# Varying a nanobody against an archaeal UPF0033 domain

A surface that mixes nonpolar and charged groups poses a chemical problem. Covering the nonpolar groups releases ordered water, but covering a charge strips away water that the binder must replace with a suitable partner. The target here, a UPF0033 domain-containing protein from Archaea, presents such a surface.

Target sequence: MRADIVVDARYKSCPGPLIMLFETVKGATSRAFIELLATDPDAVSDVKEWVEAVGHEFLRVDVESDVYAIYVKIR

Starting nanobody (VHH): QLQLVESGGGLVQAGGSMRLSCAASGFSRFNWIGWHRQAPGKQRELVAKIFKTLTEYDDSVKGRFTISRDNTKNTVYLQMNSLKVEDTAVYYCAASTLYDFDEFAYWGQGTQVTVSS

Folding the sequences together gives this model.
Amino acid sequence: MRADIVVDARYKSCPGPLIMLFETVKGATSRAFIELLATDPDAVSDVKEWVEAVGHEFLRVDVESDVYAIYVKIR
Amino acid sequence: QLQLVESGGGLVQAGGSMRLSCAASGFSRFNWIGWHRQAPGKQRELVAKIFKTLTEYDDSVKGRFTISRDNTKNTVYLQMNSLKVEDTAVYYCAASTLYDFDEFAYWGQGTQVTVSS
């Protein structure tokens, strides 16, 4: 199963990955399934805290070859 | 309770400096905080905004104004140097929503800055 939208924020320092996710969420339809790719580990906590604060769903994070794949679902 | 309170405005001679303060209580780390200004007969315009380490400035103030944040005091500052008569305006502190970082939805009462020649 693939995400509806893939956001590539690898090699960007925080808060860059969160800002890229925000821009994507702003344009997304409800129930969109988003994969955010990041290499800055601080992006995981930024994303989790923000999506929970605005009422979207933080699903999980997978780590592969120093890349964090962060999964979020828009409500 | 969300609150934005400006201070530090007043009268200053052209070429002088002034520092504005914005006490921002009740906002999260995910709100952009910004300074806007409104000169008589003009529309309110963004001067500078800050989010964590990111800053953005209007071109008319680049190199003269600096926005900064003291996280321990929940306070945002605008240092204004090399002031010009055209900088005369009411300066407002504002905060974005969590849902739209480009939409400033929360506003202070404003503080007058008057630059005399």
């Amino acid at each position: 199963m693939r995400a509806d939208i893939v956001v590539d924020a690898r090699y960007k320092s925080c808060p860059g990955p969160l800002i890229m996710l925000f821009e994507t969420v702003k344009g997304a339809t409800s129930r969109a399934f988003i994969e955010l790719l990041a290499t800055d580990p601080d992006a995981v906590s930024d994303v989790k805290e923000w999506v929970e604060a605005v009422g979207h769903e933080f699903l999980r994070v997978d780590v592969e070859s120093d890349v964090y794949a962060i999964y979020v679902k828009i409500r | 309770q969300l609150q934005l309170v400006e201070s530090g405005g007043g009268l200053v001679q052209a070429g002088g400096s002034m520092r504005l303060s914005c006490a921002a209580s009740g906002f999260s780390r995910f709100n952009w905080i910004g300074w806007h200004r409104q000169a008589p007969g003009k529309q309110r315009e963004l001067v500078a905004k800050i989010f964590k380490t990111l800053t953005e400035y209007d071109d008319s103030v680049k190199g003269r104004f600096t926005i900064s944040r003291d996280n321990t005091k929940n306070t945002v500052y605008l240092q204004m140097n090399s002031l010009k008569v055209e900088d005369t305006a009411v300066y407002y502190c504002a905060a974005s929503t969590l849902y739209d970082f480009d939409e400033f939805a929360y506003w202070g009462q404003g503080t007058q800055v008057t630059v005399s020649s």

Numbering is sequential along each chain and follows no antibody scheme. All structures and binding outcomes here are computed by a model, and none is measured.

The target's helices contribute nonpolar Leu18, Ile19, Phe22, Trp50 and Val54, along with charged Glu23, Lys26, Asp46 and Glu49. A loop adds Cys14 and Pro15. Each trial makes a substitution in one of the binder's CDR loops and is compared with the template, the best design so far, which is initially the starting nanobody.

## Trial 1: Y99F

Replacing Tyr99 in CDR3 with phenylalanine leaves predicted binding about the same, so the template stays. Either ring rests against target Val54, which suggests that the tyrosine hydroxyl contributes little.

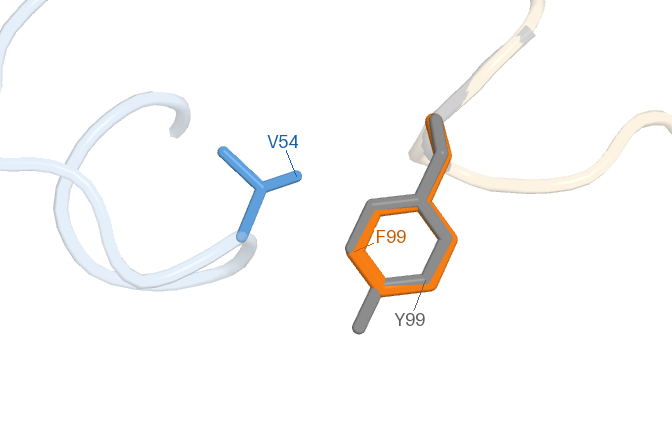
Y99F beside target Val54, with the old side chain in gray, the new one in orange and target residues in blue. These views use one predicted model apiece and draw its polar contacts as dashes; the description keeps to bonds found in a majority of the models.

## Trial 2: F51Y

With tyrosine in place of Phe51 in CDR2, the nanobody is predicted to bind worse. Phenylalanine lies against target Pro15, whereas the variant cannot be placed reliably. One possible cost is burying a hydroxyl without a hydrogen-bond partner. Phe51 stays.

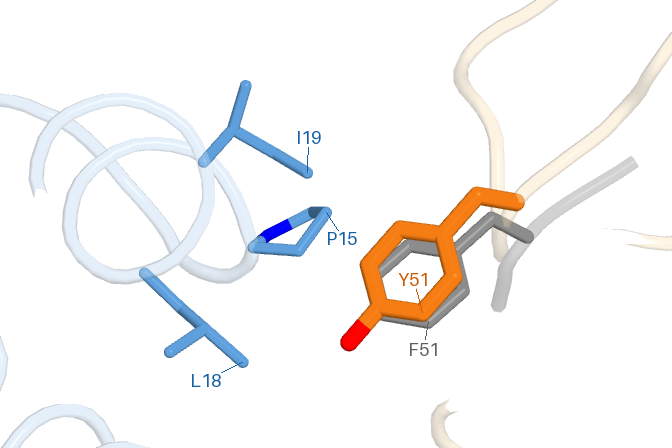
F51Y with target Pro15, Leu18 and Ile19.

## Trial 3: F51H

Histidine at the same position is computed to be unfavorable and is dropped. The model gives no trustworthy arrangement to compare with phenylalanine's contact at target Pro15. A smaller, more polar ring may be a poorer cover for that nonpolar surface.

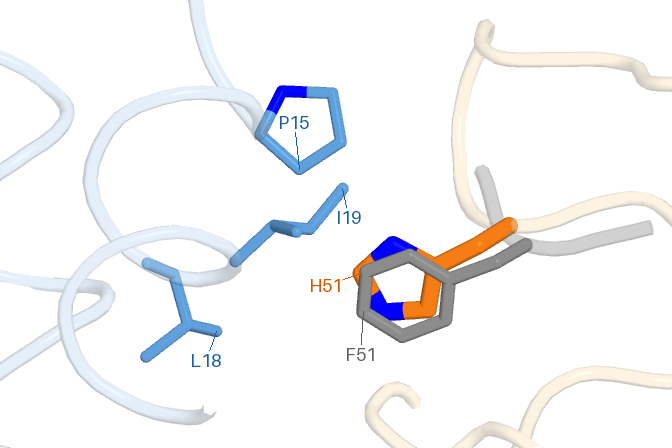
F51H with target Pro15, Leu18 and Ile19.

## Trial 4: F101M

Changing Phe101 in CDR3 to methionine is roughly neutral by the score. The ring contacts target Phe22 and Trp50, while methionine keeps only Phe22, and binder Leu54 loses contact with target Pro15. A flexible nonpolar chain appears adequate in this template despite those losses, but it is not adopted.

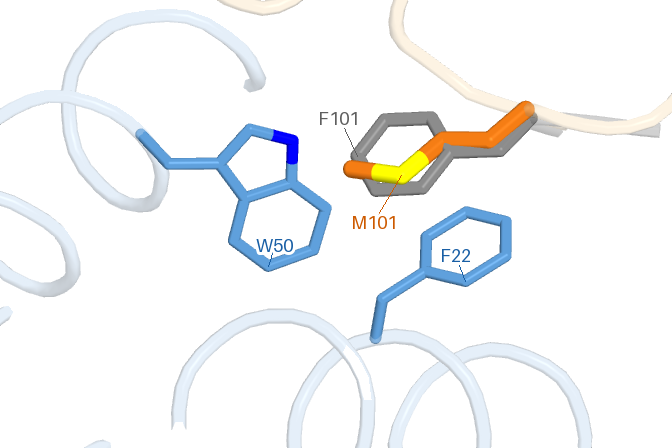
F101M with target Phe22 and Trp50.

## Trial 5: F51W

Tryptophan in place of binder Phe51 is inferior by the score. Its placement is too uncertain to show whether contact with target Pro15 survives. The fused rings may need more room than this site offers, and the template keeps phenylalanine.

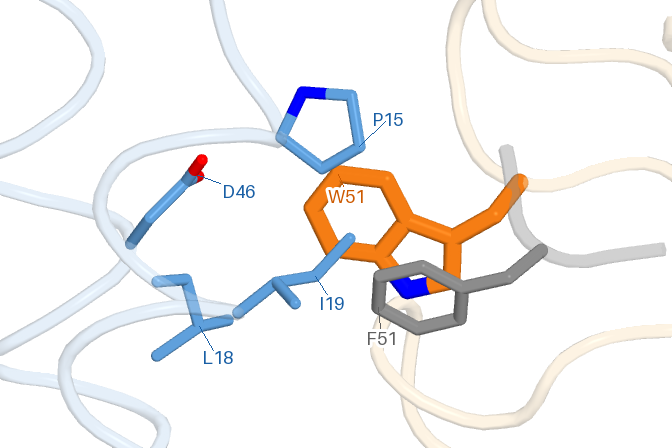
F51W with target Pro15, Leu18, Ile19 and Asp46.

## Trial 6: D102Y

When Asp102 in CDR3 becomes tyrosine, the modelled interface improves greatly. Aspartate only grazes target Lys26. Tyrosine lies against target Phe22 and Glu23 and forms a hydrogen bond to Glu23, while binder Phe101 gains contact with target Leu18.

Tyrosine plausibly suits this boundary because its ring covers nonpolar surface and its hydroxyl can donate to a carboxylate, which aspartate would repel. This variant becomes the template.

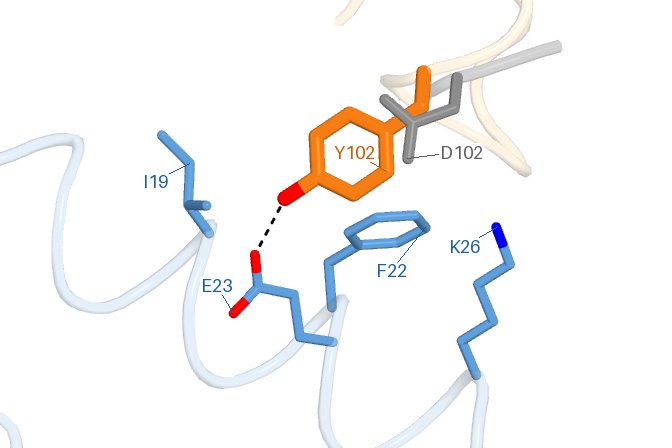
D102Y with target Ile19, Phe22, Glu23 and Lys26.

## Trial 7: D100Y

Substituting tyrosine for Asp100 in CDR3 makes binding far less likely, by the model. Aspartate touches target Phe22 and forms a salt bridge with Lys26, whereas the variant has no reliable bound structure. Losing the charge pair is a likely cause, so the same exchange can have opposite effects two positions apart. Asp100 stays.

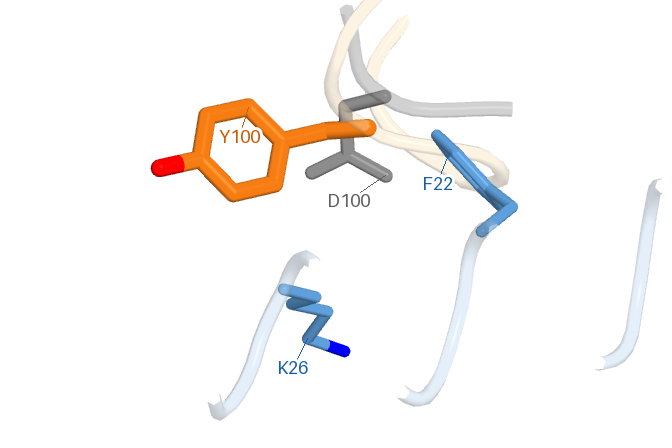
D100Y with target Phe22 and Lys26.

## Trial 8: F30R

Arginine in place of Phe30 in CDR1 is computed to be strongly unfavorable and is discarded. Phenylalanine sits among target Leu18, Asp46, Glu49 and Trp50, and the variant cannot be positioned with confidence. Although the acids could attract arginine, covering the leucine and tryptophan probably matters more.

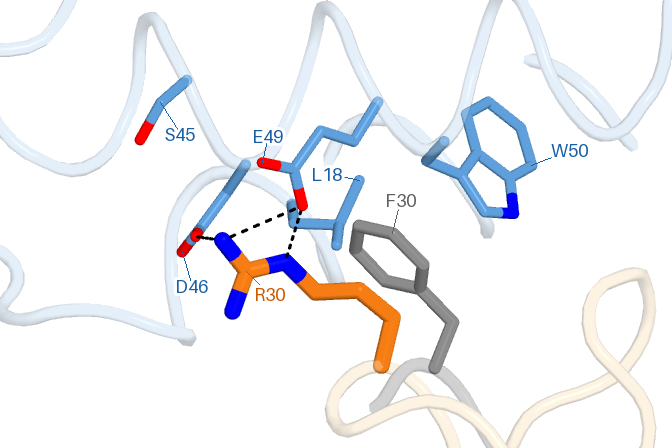
F30R with target Leu18, Ser45, Asp46, Glu49 and Trp50.

## Trial 9: F101P

Proline at binder position 101 is predicted to bind far worse, so phenylalanine remains. Of the ring's contacts with target Leu18, Phe22 and Trp50, proline retains only Phe22. Binder Tyr102 also loses its own contact with that residue. Proline's short reach and constrained backbone may together disturb this stretch of CDR3.

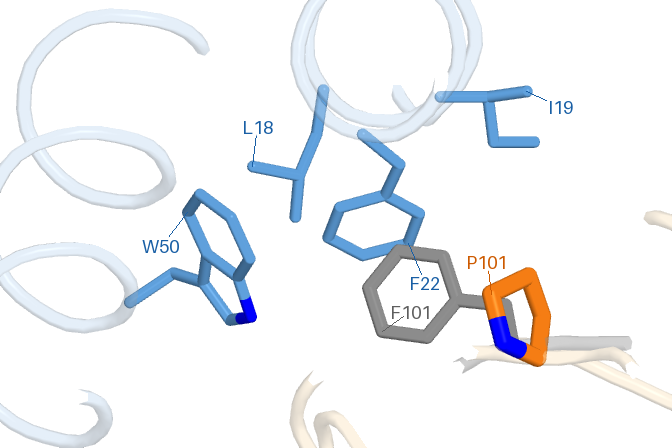
F101P with target Leu18, Ile19, Phe22 and Trp50.

## Trial 10: F51I

The change from binder Phe51 to isoleucine makes the modelled interface deteriorate sharply. In this template the ring meets target Pro15 and Leu18, while isoleucine merely brushes Pro15. Nonpolar character alone seems insufficient. Taken with the other replacements here, this points to a need for phenylalanine's size, flat shape and low polarity, and it is retained.

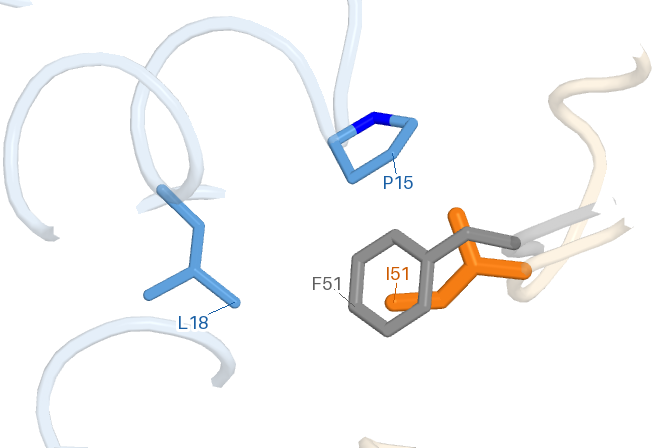
F51I with target Pro15 and Leu18.

## Trial 11: L54R

Exchanging Leu54 in CDR2 for arginine makes little difference to predicted binding. Arginine preserves leucine's contact with target Pro15 and also reaches Ile19, perhaps through the hydrocarbon part of its chain. The added contact brings no clear benefit, and the template is unchanged.

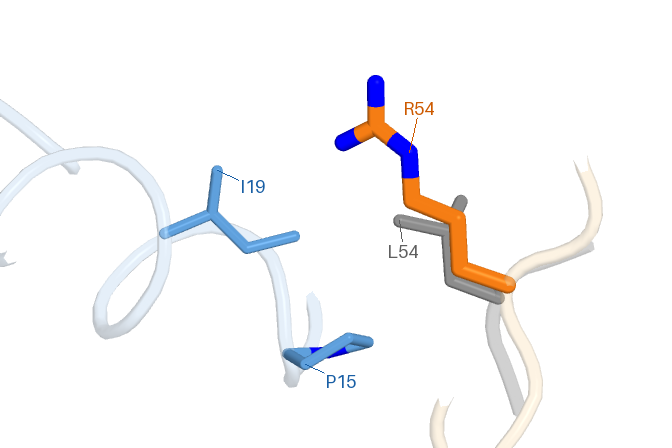
L54R with target Pro15 and Ile19.

## Trial 12: F101Y

Tyrosine in place of binder Phe101 is far inferior by the score and is set aside. Phenylalanine nestles against target Leu18, Phe22 and Trp50, but the variant's binding geometry is unresolved. A hydroxyl may be hard to accommodate among these neighbors, a reading consistent with the tolerance of nonpolar methionine in the earlier template.

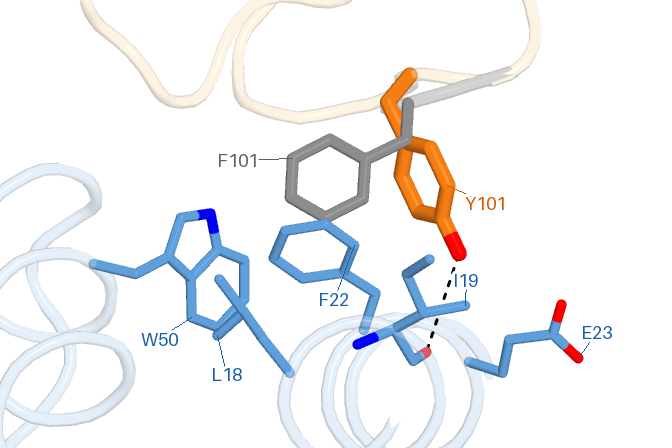
F101Y with target Leu18, Ile19, Phe22, Glu23 and Trp50.

## Trial 13: Y99A

Shortening binder Tyr99 to alanine gives a design that is predicted to bind better and becomes the template. Tyrosine leans on target Val54, whereas alanine makes only glancing contact with target Phe22, Trp50 and Val54. These contacts do not explain the gain. Since phenylalanine behaves like tyrosine here, removing a bulky ring may let CDR3 settle more easily.

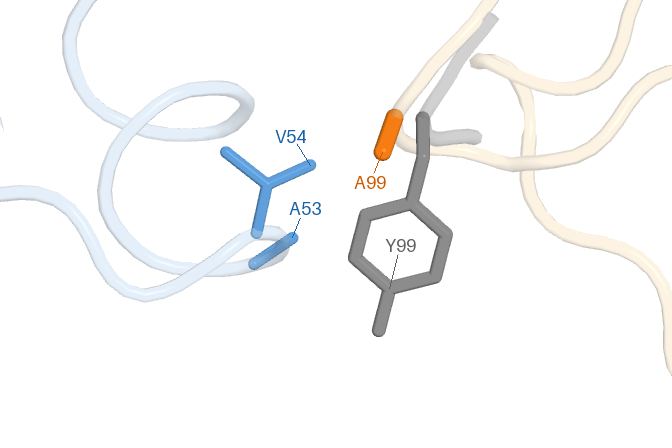
Y99A with target Ala53 and Val54.

## Trial 14: D100W

Tryptophan at binder position 100 is computed to be highly unfavorable. Aspartate contacts target Phe22 and pairs with Lys26, while the variant yields no dependable complex. Both aromatic replacements remove a charge and add bulk, so either effect could be responsible. Asp100 is kept.

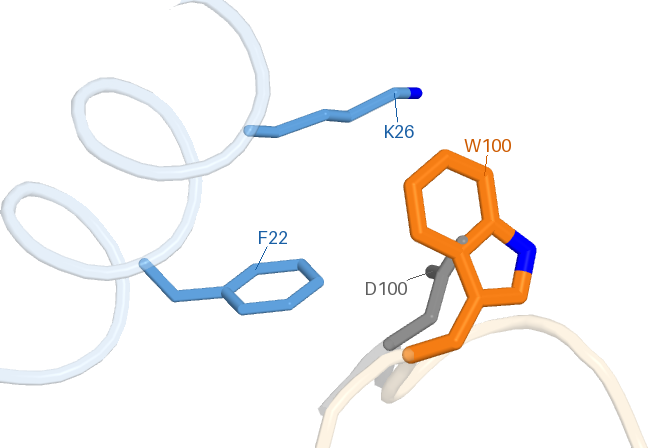
D100W with target Phe22 and Lys26.

## Trial 15: L98F

With Leu98 in CDR3 changed to phenylalanine, the nanobody is much less likely to bind, by the model. The backbone hydrogen bond to target Trp50 persists, and the ring adds contacts with target Ala53 and Val54. However, binder Phe30 loses target Asp46, and binder Trp32 loses target Ile19. The larger side chain may shift the nanobody at CDR1's expense. Leu98 stays.

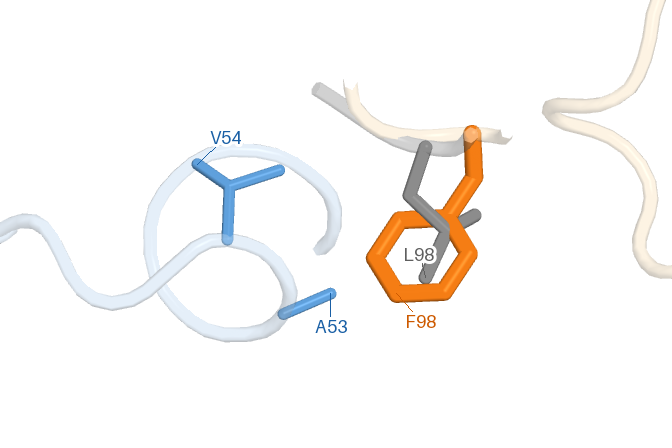
L98F with target Ala53 and Val54.

## Trial 16: W32F

Phenylalanine in place of Trp32 in CDR1 is superior by the score and enters the template. Both side chains contact target Ile19, so the contacts leave the reason open. The smaller ring, which lacks a polar NH, may fit this nonpolar spot more comfortably.

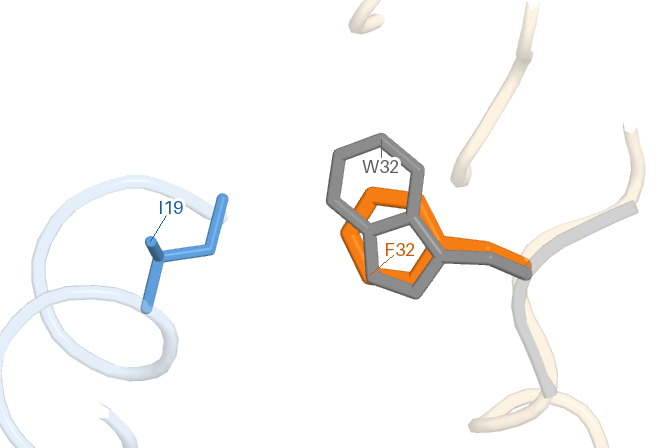
W32F with target Ile19.

## Trial 17: R29Y

When Arg29 in CDR1 becomes tyrosine, the modelled interface deteriorates, and the template stands. Arginine forms salt bridges with target Asp46 and Glu49, while tyrosine has no lasting contact. Binder Phe51 gains contact with target Ile19 as binder Phe32 loses it, and binder Lys52 gains target Pro15. The missing salt bridges might contribute, but this trial cannot separate their loss from the effect of adding a ring.

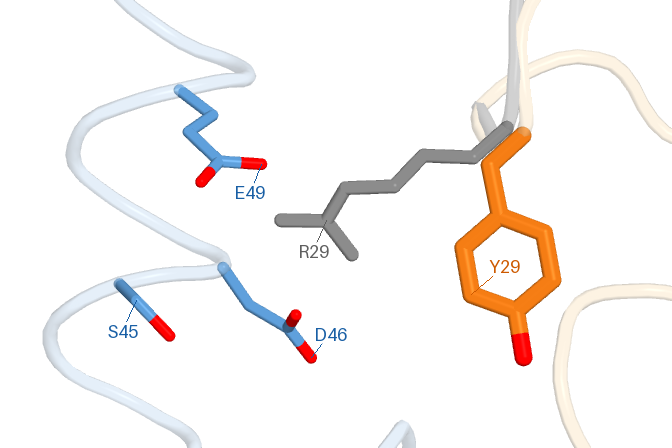
R29Y with target Ser45, Asp46 and Glu49.

## Trial 18: R29N

Asparagine at binder position 29 is predicted to bind about as well as arginine, which stays. It too gives up the salt bridges and finds no stable partner. Target Ile19 again passes from binder Phe32 to Phe51, and binder Thr53 gains a hydrogen bond to the backbone of target Cys14. Salt-bridge loss alone therefore does not account for the tyrosine result. The new hydrogen bond may compensate, or the smaller residue may be easier to accommodate.

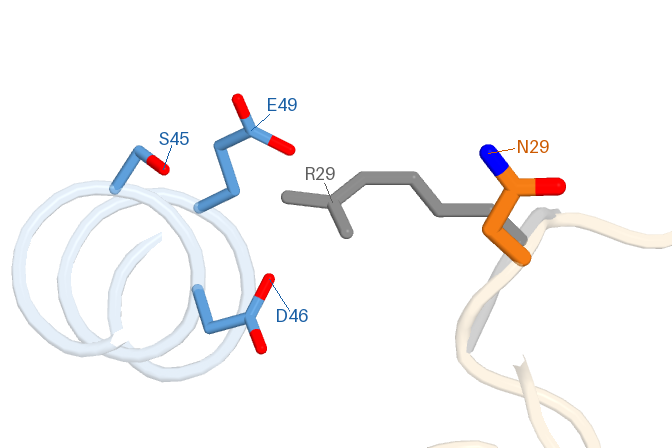
R29N with target Ser45, Asp46 and Glu49.

## The resulting design: W32F/Y99A/D102Y

The best design overall carries W32F/Y99A/D102Y. It is predicted to bind far better than the start, and its interface is modelled with confidence.

Final sequence: QLQLVESGGGLVQAGGSMRLSCAASGFSRFNFIGWHRQAPGKQRELVAKIFKTLTEYDDSVKGRFTISRDNTKNTVYLQMNSLKVEDTAVYYCAASTLADFYEFAYWGQGTQVTVSS

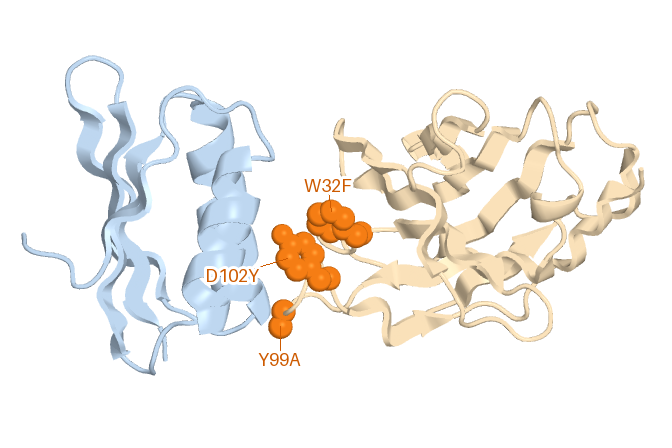
The whole final complex, with the target in pale blue, the binder in pale orange and the W32F/Y99A/D102Y side chains as orange spheres.

## What this target wants from a binder

The predictions favor nonpolar rings over the target's nonpolar surface. Binder Phe101 covers target Leu18, Ile19, Phe22 and Trp50, and binder Phe30 also meets target Leu18 and Trp50. Binder Phe51 covers target Pro15 and Leu18, while binder Phe32 rests on target Ile19.

Around these rings, the predictions favor matched polar groups: binder Tyr102 for target Glu23 and neighboring Phe22, and binder Asp100 for target Lys26. Binder Leu98 supplies a backbone hydrogen bond to target Trp50, and small alanine is preferred beside it at 99. Binder Arg29 pairs with target Asp46 and Glu49, although asparagine does about as well, and binder position 54 accepts leucine or arginine.

The model disfavors hydroxyl-bearing rings at binder positions 51 and 101, histidine, tryptophan or isoleucine at 51, proline at 101 and arginine at 30. It also disfavors the aromatic replacements tried at 29, 98 and 100, so added bulk appears useful only where both its shape and its polarity suit the target.